Researcher: The target is D-ribose pyranase from Crateriforma conspicua: MDTSTCWKSVLSERLPLLGHRNWIVVADAAYPSQTSPGIQTLATGQTHEDVLSHVLQQIDQSPHVRPIVHLDKEIDLLDEAAAPGIDTLRRFLDTSLNAFPVSKRLHEDIIADLDAAGETFDILLLKTNMVLPYTTVFLQLDCGYWDEASEHALRSTMTAAT

The starting design is an 87-residue minibinder: GAEEFRRELKRFGKLFLAFLDERAEPDPDLARLSALAERIKEAHRRVVAIYKALPPEEKRQNSFRMRFFLNSYAHFKELLAEVEAAQ

The two are predicted to dock like this:
């Protein structure tokens, strides 16, 4: 059975069930298999670019969620001498992700947040064939029809009522 | 309106995913890729026309979807050029 078909089926079946506080992660080949009960890890057998593009299209077709992107801050320290292909990948990530909020954070801080979330919430982690370090794209799902501005307005109404 | 915009984005997305899947095959069907590409170009024209007709508030609420769409279409064009160059 082709692993690329399996992960696409899992993604399409699970995404309607995912929401605020869930994550989808597109991870390089060496990303650790975390043991938190909510984390489901699948091998895709495909490139980082293909998997990320597929995932982002599926999220975009899902009006109940929108992604908040976390990237490893360490990716900015890599150069072509140490990590051949990294310039091309960074350009792809910049173009693919600039429509969404992006936060660059230390790798270990993102992993800690993922472990904590995985204790009580579902996380789908898709490993790709990428062999460059610090290239994992962490997509934190947020409500697609309610944002910080809407929340602020609601909270301001509560304050005025008191 | 915004519902029509999201419907056309979904149509584009399905076509683009089909293009990505066929392109990733070991021996891609070039006729199928070409047919999908023509449908993707038509979907692009429809998405742009619908977005331009949205009221200003709906444009603001959907601007991130439009930006992602434009990025996706640019990526599609790069991939199409690679397919054509490999011939």
């Amino acid at each position: 059975m082709d692993t690329s078909t399996c992960w696409k089926s899992v993604l399409s079946e699970r995404l309607p069930l995912l929401g605020h506080r869930n994550w989808i992660v597109v991870a390089d080949a060496a990303y650790p298999s975390q043991t938190s009960p909510g984390i489901q890890t699948l091998a895709t057998g495909q490139t980082h670019e293909d998997v990320l593009s597929h995932v982002l299209q599926q999220i975009d077709q899902s009006p109940h969620v929108r992604p908040i992107v976390h990237l490893d801050k360490e990716i900015d320290l890599l150069d072509e001498a140490a990590a051949p292909g990294i310039d091309t990948l960074r350009r792809f990530l910049d173009t693919s992700l600039n429509a969404f909020p992006v936060s660059k954070r230390l790798h270990e801080d993102i992993i800690a947040d993922l472990d904590a979330a995985g204790e009580t919430f579902d996380i789908l982690l898709l490993k790709t064939n990428m062999v460059l370090p610090y290239t994992t794209v962490f997509l934190q799902l947020d409500c697609g029809y309610w944002d910080e501005a809407s929340e602020h307005a609601l909270r301001s109404t509560m304050t005025a009522a008191t | 309106g915004a519902e029509e915009f999201r419907r056309e984005l979904k149509r584009f997305g399905k076509l683009f995913l089909a293009f990505l899947d066929e392109r990733a095959e070991p021996d891609p069907d070039l006729a199928r890729l070409s047919a999908l590409a023509e449908r993707i170009k038509e979907a692009h024209r429809r998405v742009v026309a619908i977005y331009k007709a949205l009221p200003p508030e709906e444009k603001r609420q959907n601007s991130f979807r439009m930006r992602f769409f434009l990025n996706s279409y640019a990526h599609f064009k790069e991939l199409l050029a690679e397919v054509e160059a490999a011939q």

Modeller: All the structures and binding outcomes here are computational predictions, and none has been measured.

Researcher: What does R65K, in the binder's third helix, do?

Modeller: The modelled interaction gets stronger. Arg65 only grazes the target's Asp60, Pro63 and Gly144, whereas Lys65 forms a salt bridge with Asp60 and a hydrogen bond to its backbone. The charge is the same, so the shorter side chain probably just places it better. In the binder's first helix, Gly13 gains a backbone hydrogen bond to the target's Gln61, Leu17 meets Gln58 and Leu20 meets Ser53, while Lys10 loses touch with Gln61. This variant becomes the current lead.

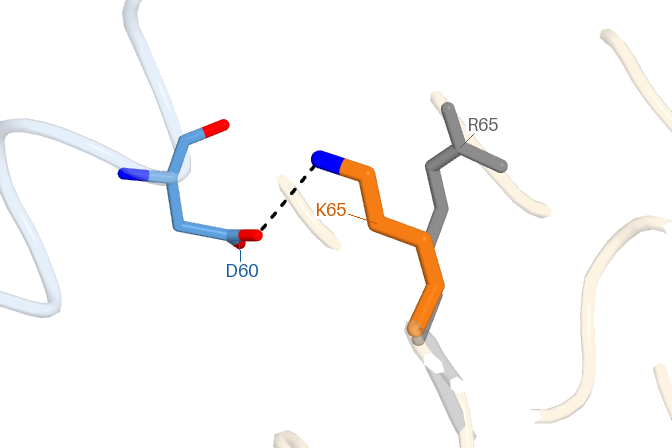
R65K beside the target's Asp60, with the old binder laid onto the new pose; in close-ups the old side chain is gray, the new one orange and target residues blue. In every panel, a dashed line is a polar contact in that particular model; the description keeps to bonds found in a majority of the models.

Researcher: And F68Q, one turn along that third helix?

Modeller: Predicted binding is greatly reduced. Phe68 lies against the target's Leu56, Gln57, Asp60 and Phe100, and with glutamine the complex has no reliable placement. A polar amide is probably a poor partner for the nonpolar Leu56 and Phe100. The current lead keeps Phe68.

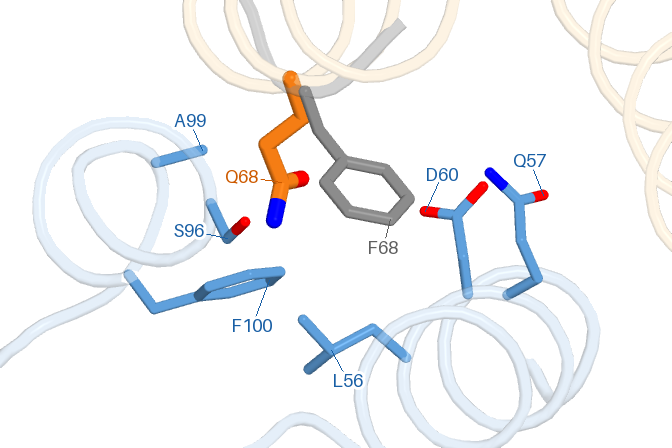
F68Q laid onto the earlier design's pose, with target residues Leu56, Gln57, Asp60, Ser96, Ala99 and Phe100.

Researcher: What about F68L together with A24L, in the first helix?

Modeller: The pair ranks far worse and is dropped. Ala24 only brushes the target's Lys8 and Gln46, and Phe68 fills the patch around Leu56 and Phe100. The variant's pose is too uncertain to show what either leucine touches. Extra bulk at 24 or a changed shape at 68 could be responsible, and this variant cannot separate them.

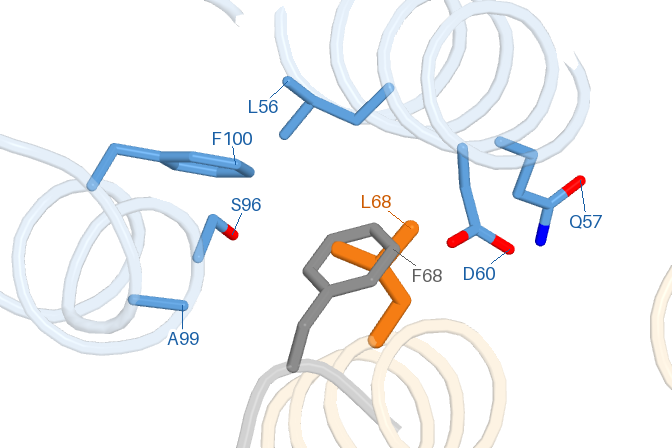
F68L with target residues Leu56, Gln57, Asp60, Ser96, Ala99 and Phe100.

Researcher: How do R6K in the first helix and N71M in the third fare together?

Modeller: They are predicted to be very damaging. The binder's Arg6 has no consistent partner on the target, but Asn71 rests against Thr95 and hydrogen-bonds to its backbone and to Asn98. Methionine cannot replace that amide chemistry, which makes it a plausible cause. Still, there is no dependable pose and neither replacement is isolated. Neither is kept.

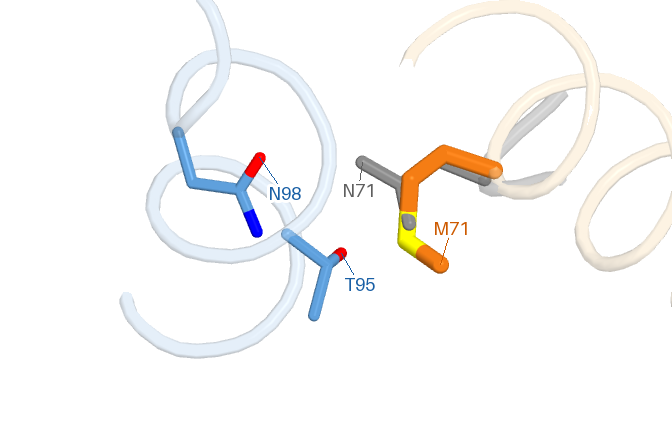
N71M with the target's Thr95 and Asn98.

Researcher: What happens with R23V, in the first helix?

Modeller: The modelled interaction gets much weaker. Arg23 makes a salt bridge with Asp50, on a target helix, while Val23 makes no lasting contact. Valine has neither the reach nor the charge, so losing that bridge is the likely cost. Arg23 stays.

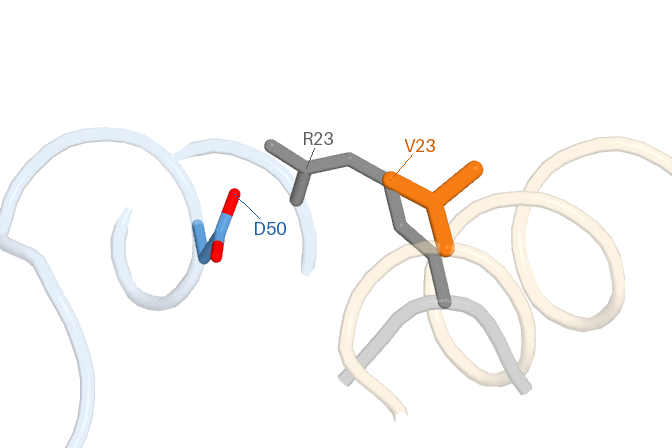
R23V with the target's Asp50.

Researcher: Back at position 68, how does F68M compare with the current lead?

Modeller: It ranks far worse, and the current lead stands. The contacts Phe68 makes with the target's Leu56, Gln57, Asp60 and Phe100 give way to an unresolved pose. Methionine is nonpolar, so that property alone seems insufficient here. Its flexible, unbranched chain may fill the space poorly.

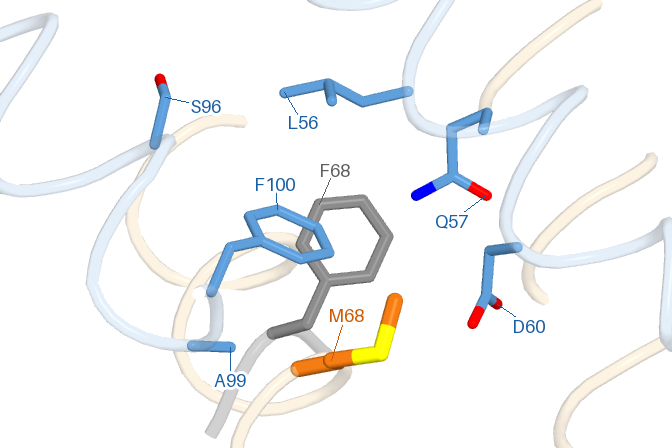
F68M with target residues Leu56, Gln57, Asp60, Ser96, Ala99 and Phe100.

Researcher: And F68M combined with F64Q, also in the third helix?

Modeller: Predicted binding is again sharply reduced, so both are discarded. The binder loses Phe64, which leans on Ala99 in a target loop, as well as the ring at 68, and no trustworthy complex emerges. Since F68M does such damage alone, this says little about position 64.

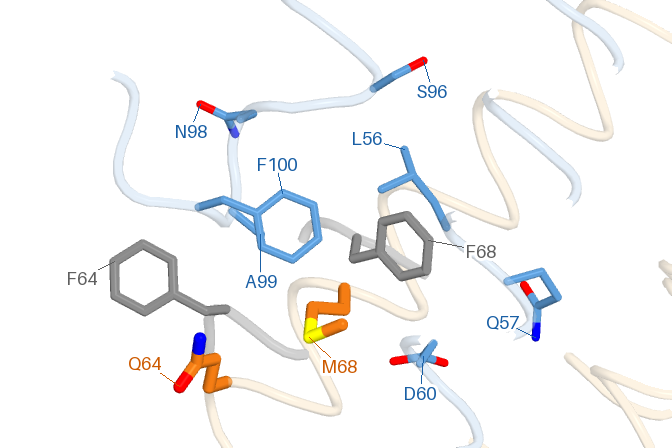
F68M and F64Q with target residues Leu56, Gln57, Asp60, Ser96, Asn98, Ala99 and Phe100.

Researcher: What does R6E do by itself?

Modeller: It is predicted to be highly damaging. Arg6 holds no stable contact with the target, yet the glutamate variant has no credible pose, so the contacts don't explain this. Reversing the charge might disfavor the approach to an acidic surface, but that is conjecture. The current lead retains Arg6.

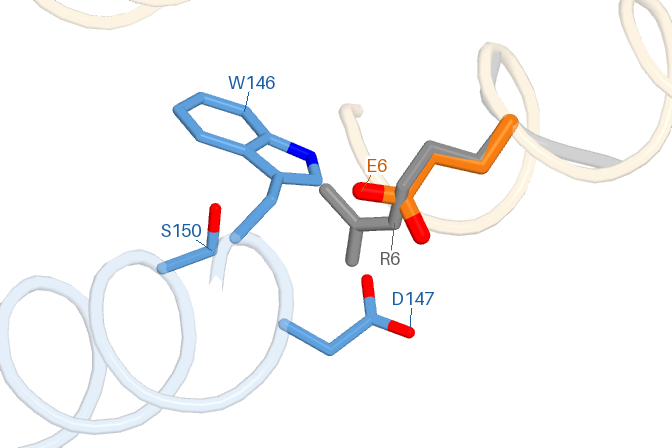
R6E laid onto the earlier design's pose, with the target's Trp146, Asp147 and Ser150.

Researcher: What about L9K, a turn further along the first helix?

Modeller: Predicted binding is improved. Leu9 has no regular target partner, whereas Lys9 reaches Asp60 and forms a salt bridge, so that target carboxylate now has lysines from both the first and third helices. The new charge pairing appears to outweigh some losses: the hydrogen bonds from Gly13 to the target's Gln61 and from Lys65 to the Asp60 backbone go, as does Leu20's packing against Ser53. L9K joins R65K in the current lead.

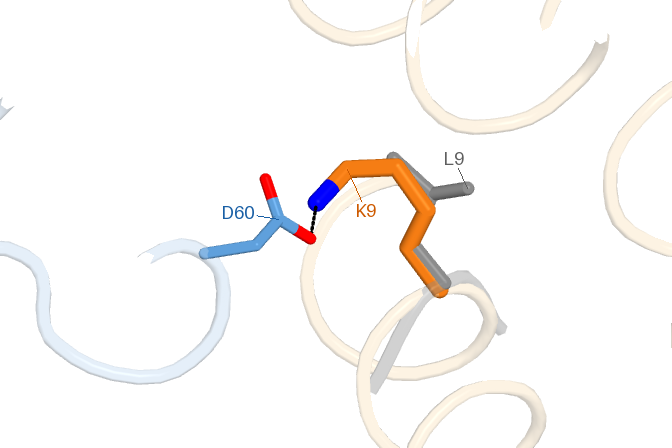
L9K with the target's Asp60.

Researcher: How does H75Y, in the third helix, fare?

Modeller: This replacement is predicted to be advantageous. His75 hydrogen-bonds to the target's Ser53 and sits against Phe92. Tyr75 keeps the Phe92 contact, lays its ring against Ser53 and hydrogen-bonds to Asp50. The longer side chain probably helps by offering a ring to the aromatic neighbor and a hydroxyl to the carboxylate. It is carried forward.

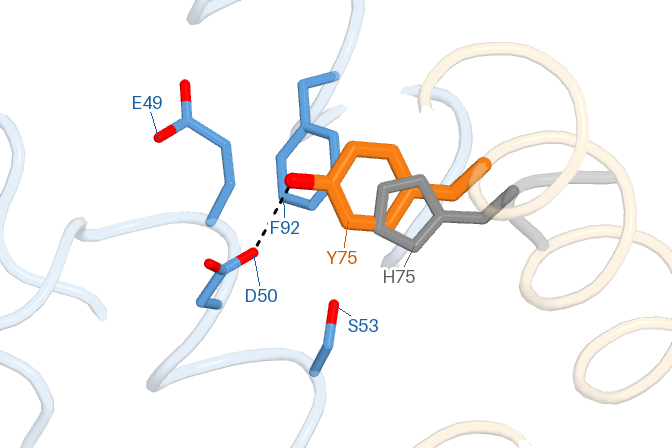
H75Y with the target's Glu49, Asp50, Ser53 and Phe92.

Researcher: And L20I in the first helix with F64S in the third?

Modeller: Together they rank better and enter the current lead. Leu20 only skims the target's Asp50 and Ser53, while Ile20, branched closer to the backbone, settles against Asp50. Ser64 hardly reaches Ala99, where Phe64 had firm contact. Elsewhere the binder's Asp21 gains a hydrogen bond to His54, and its Arg67 loses one to the Asn98 backbone. A closer fit along the first helix may explain the gain, but neither replacement can be credited alone.

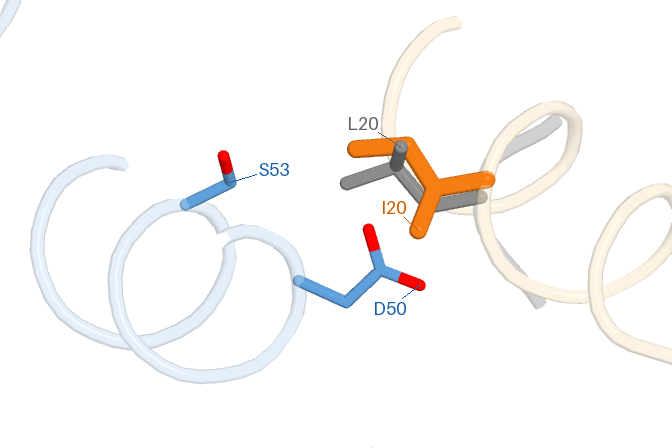
L20I with the target's Asp50 and Ser53.

Researcher: What does R6N do?

Modeller: Predicted binding is essentially unchanged, so the current lead stays as it is. Neither Arg6 nor Asn6 engages the target consistently. A positive charge therefore seems unnecessary here, at least in this background. The earlier result with glutamate may reflect a cost of negative charge rather than a need for arginine.

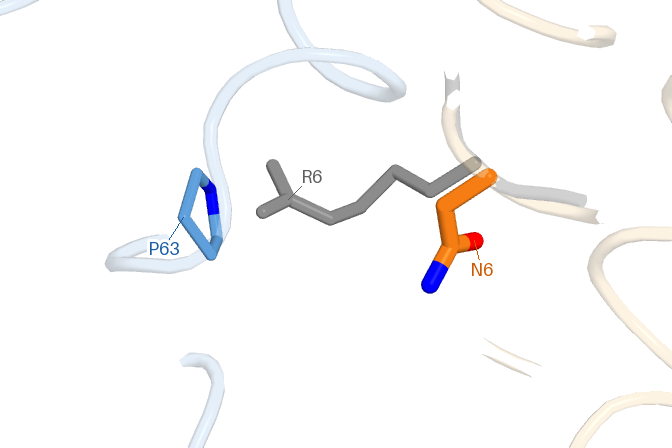
R6N with the target's Pro63.

Researcher: What about S72R, in the third helix?

Modeller: It is predicted to be tolerated, with no clear gain. Ser72 hydrogen-bonds to the target's Gln57. Arg72 instead bonds to Ser53 and Ser96 and lies along Ser96, while the binder's Phe16 loses its contact with Ser53. This looks like an even trade of polar partners, and Ser72 remains.

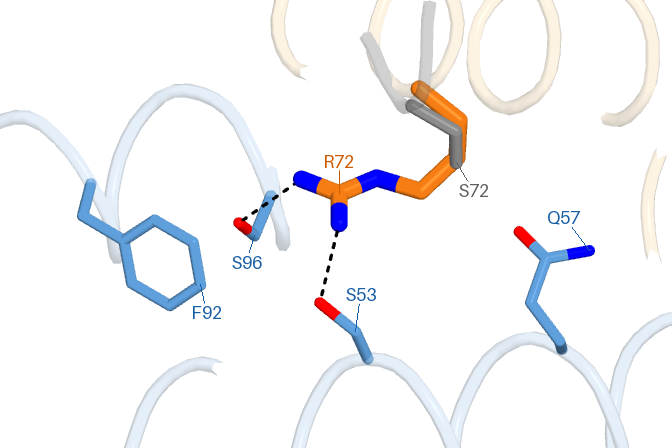
S72R with the target's Ser53, Gln57, Phe92 and Ser96.

Researcher: And F12K, in the first helix?

Modeller: The variant ranks about level with the current lead and is not adopted. Phe12 and Lys12 each make only glancing contact with the target's Gln57, and Phe16 again comes away from Ser53. Unlike Lys9, this lysine finds no acidic partner, which may be why its charge adds nothing.

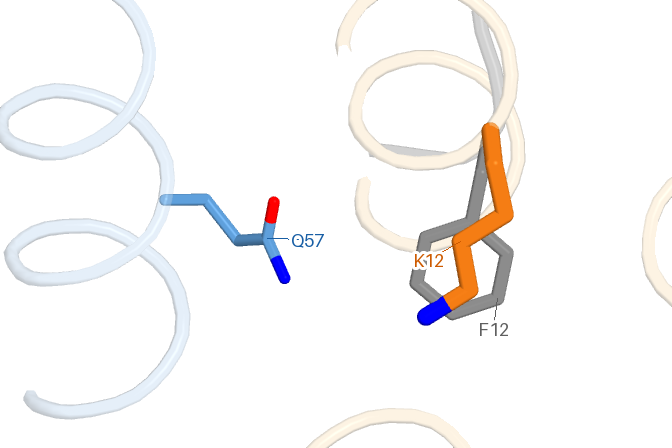
F12K with the target's Gln57.

Researcher: What does F68L do on its own?

Modeller: The modelled interaction is about as strong as before. Leu68 keeps the contacts Phe68 has with the target's Leu56, Asp60 and Phe100 but gives up Gln57, and the binder's Asn71 gains contact with Ser96. A branched nonpolar side chain can apparently fill this patch without a ring. That casts suspicion on A24L in the earlier pair, although the current lead has changed since and may now be more forgiving. Phe68 is retained.

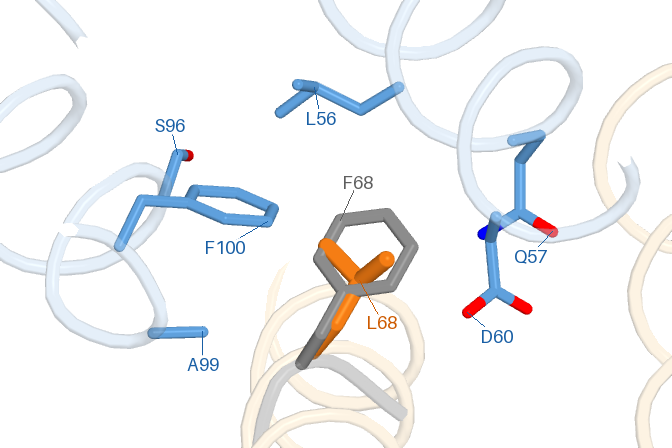
F68L with target residues Leu56, Gln57, Asp60, Ser96, Ala99 and Phe100.

Researcher: Which design is best overall?

Modeller: The one carrying L9K, L20I, F64S, R65K and H75Y. It ranks far better than the start, and its interface is predicted with confidence. Its sequence is: GAEEFRREKKRFGKLFLAFIDERAEPDPDLARLSALAERIKEAHRRVVAIYKALPPEEKRQNSSKMRFFLNSYAYFKELLAEVEAAQ

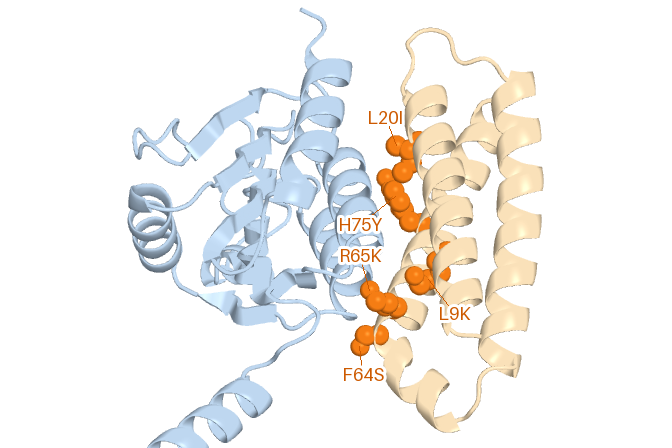
The whole final complex, with the target pale blue, the binder pale orange and the side chains that differ from the start as orange spheres.

Researcher: So what does this target want from a binder?

Modeller: The predictions favor a well-fitting nonpolar side chain at binder position 68, against the target's Leu56 and Phe100. Phenylalanine serves, as does leucine in the final background. Around it they favor positive charges that reach the target's acids: Lys9 and Lys65 for Asp60, and Arg23 for Asp50. Tyrosine suits position 75, linking the target's Phe92 and Asp50.

The modelled interface also draws on the binder's Phe16, Leu17 and Ile20 along the target helix from Asp50 to Gln57, on Asp21 paired with the target's Lys8 and His54, and on Asn71 bonded to Thr95 and Asn98, though their individual worth is not established. Positions 12, 64 and 72 appear to allow some variety.

The predictions argue against glutamine or methionine at 68, removing the salt bridge at 23, and glutamate at 6. Leucine at 24 and methionine at 71 also call for caution, though each appears only alongside another replacement.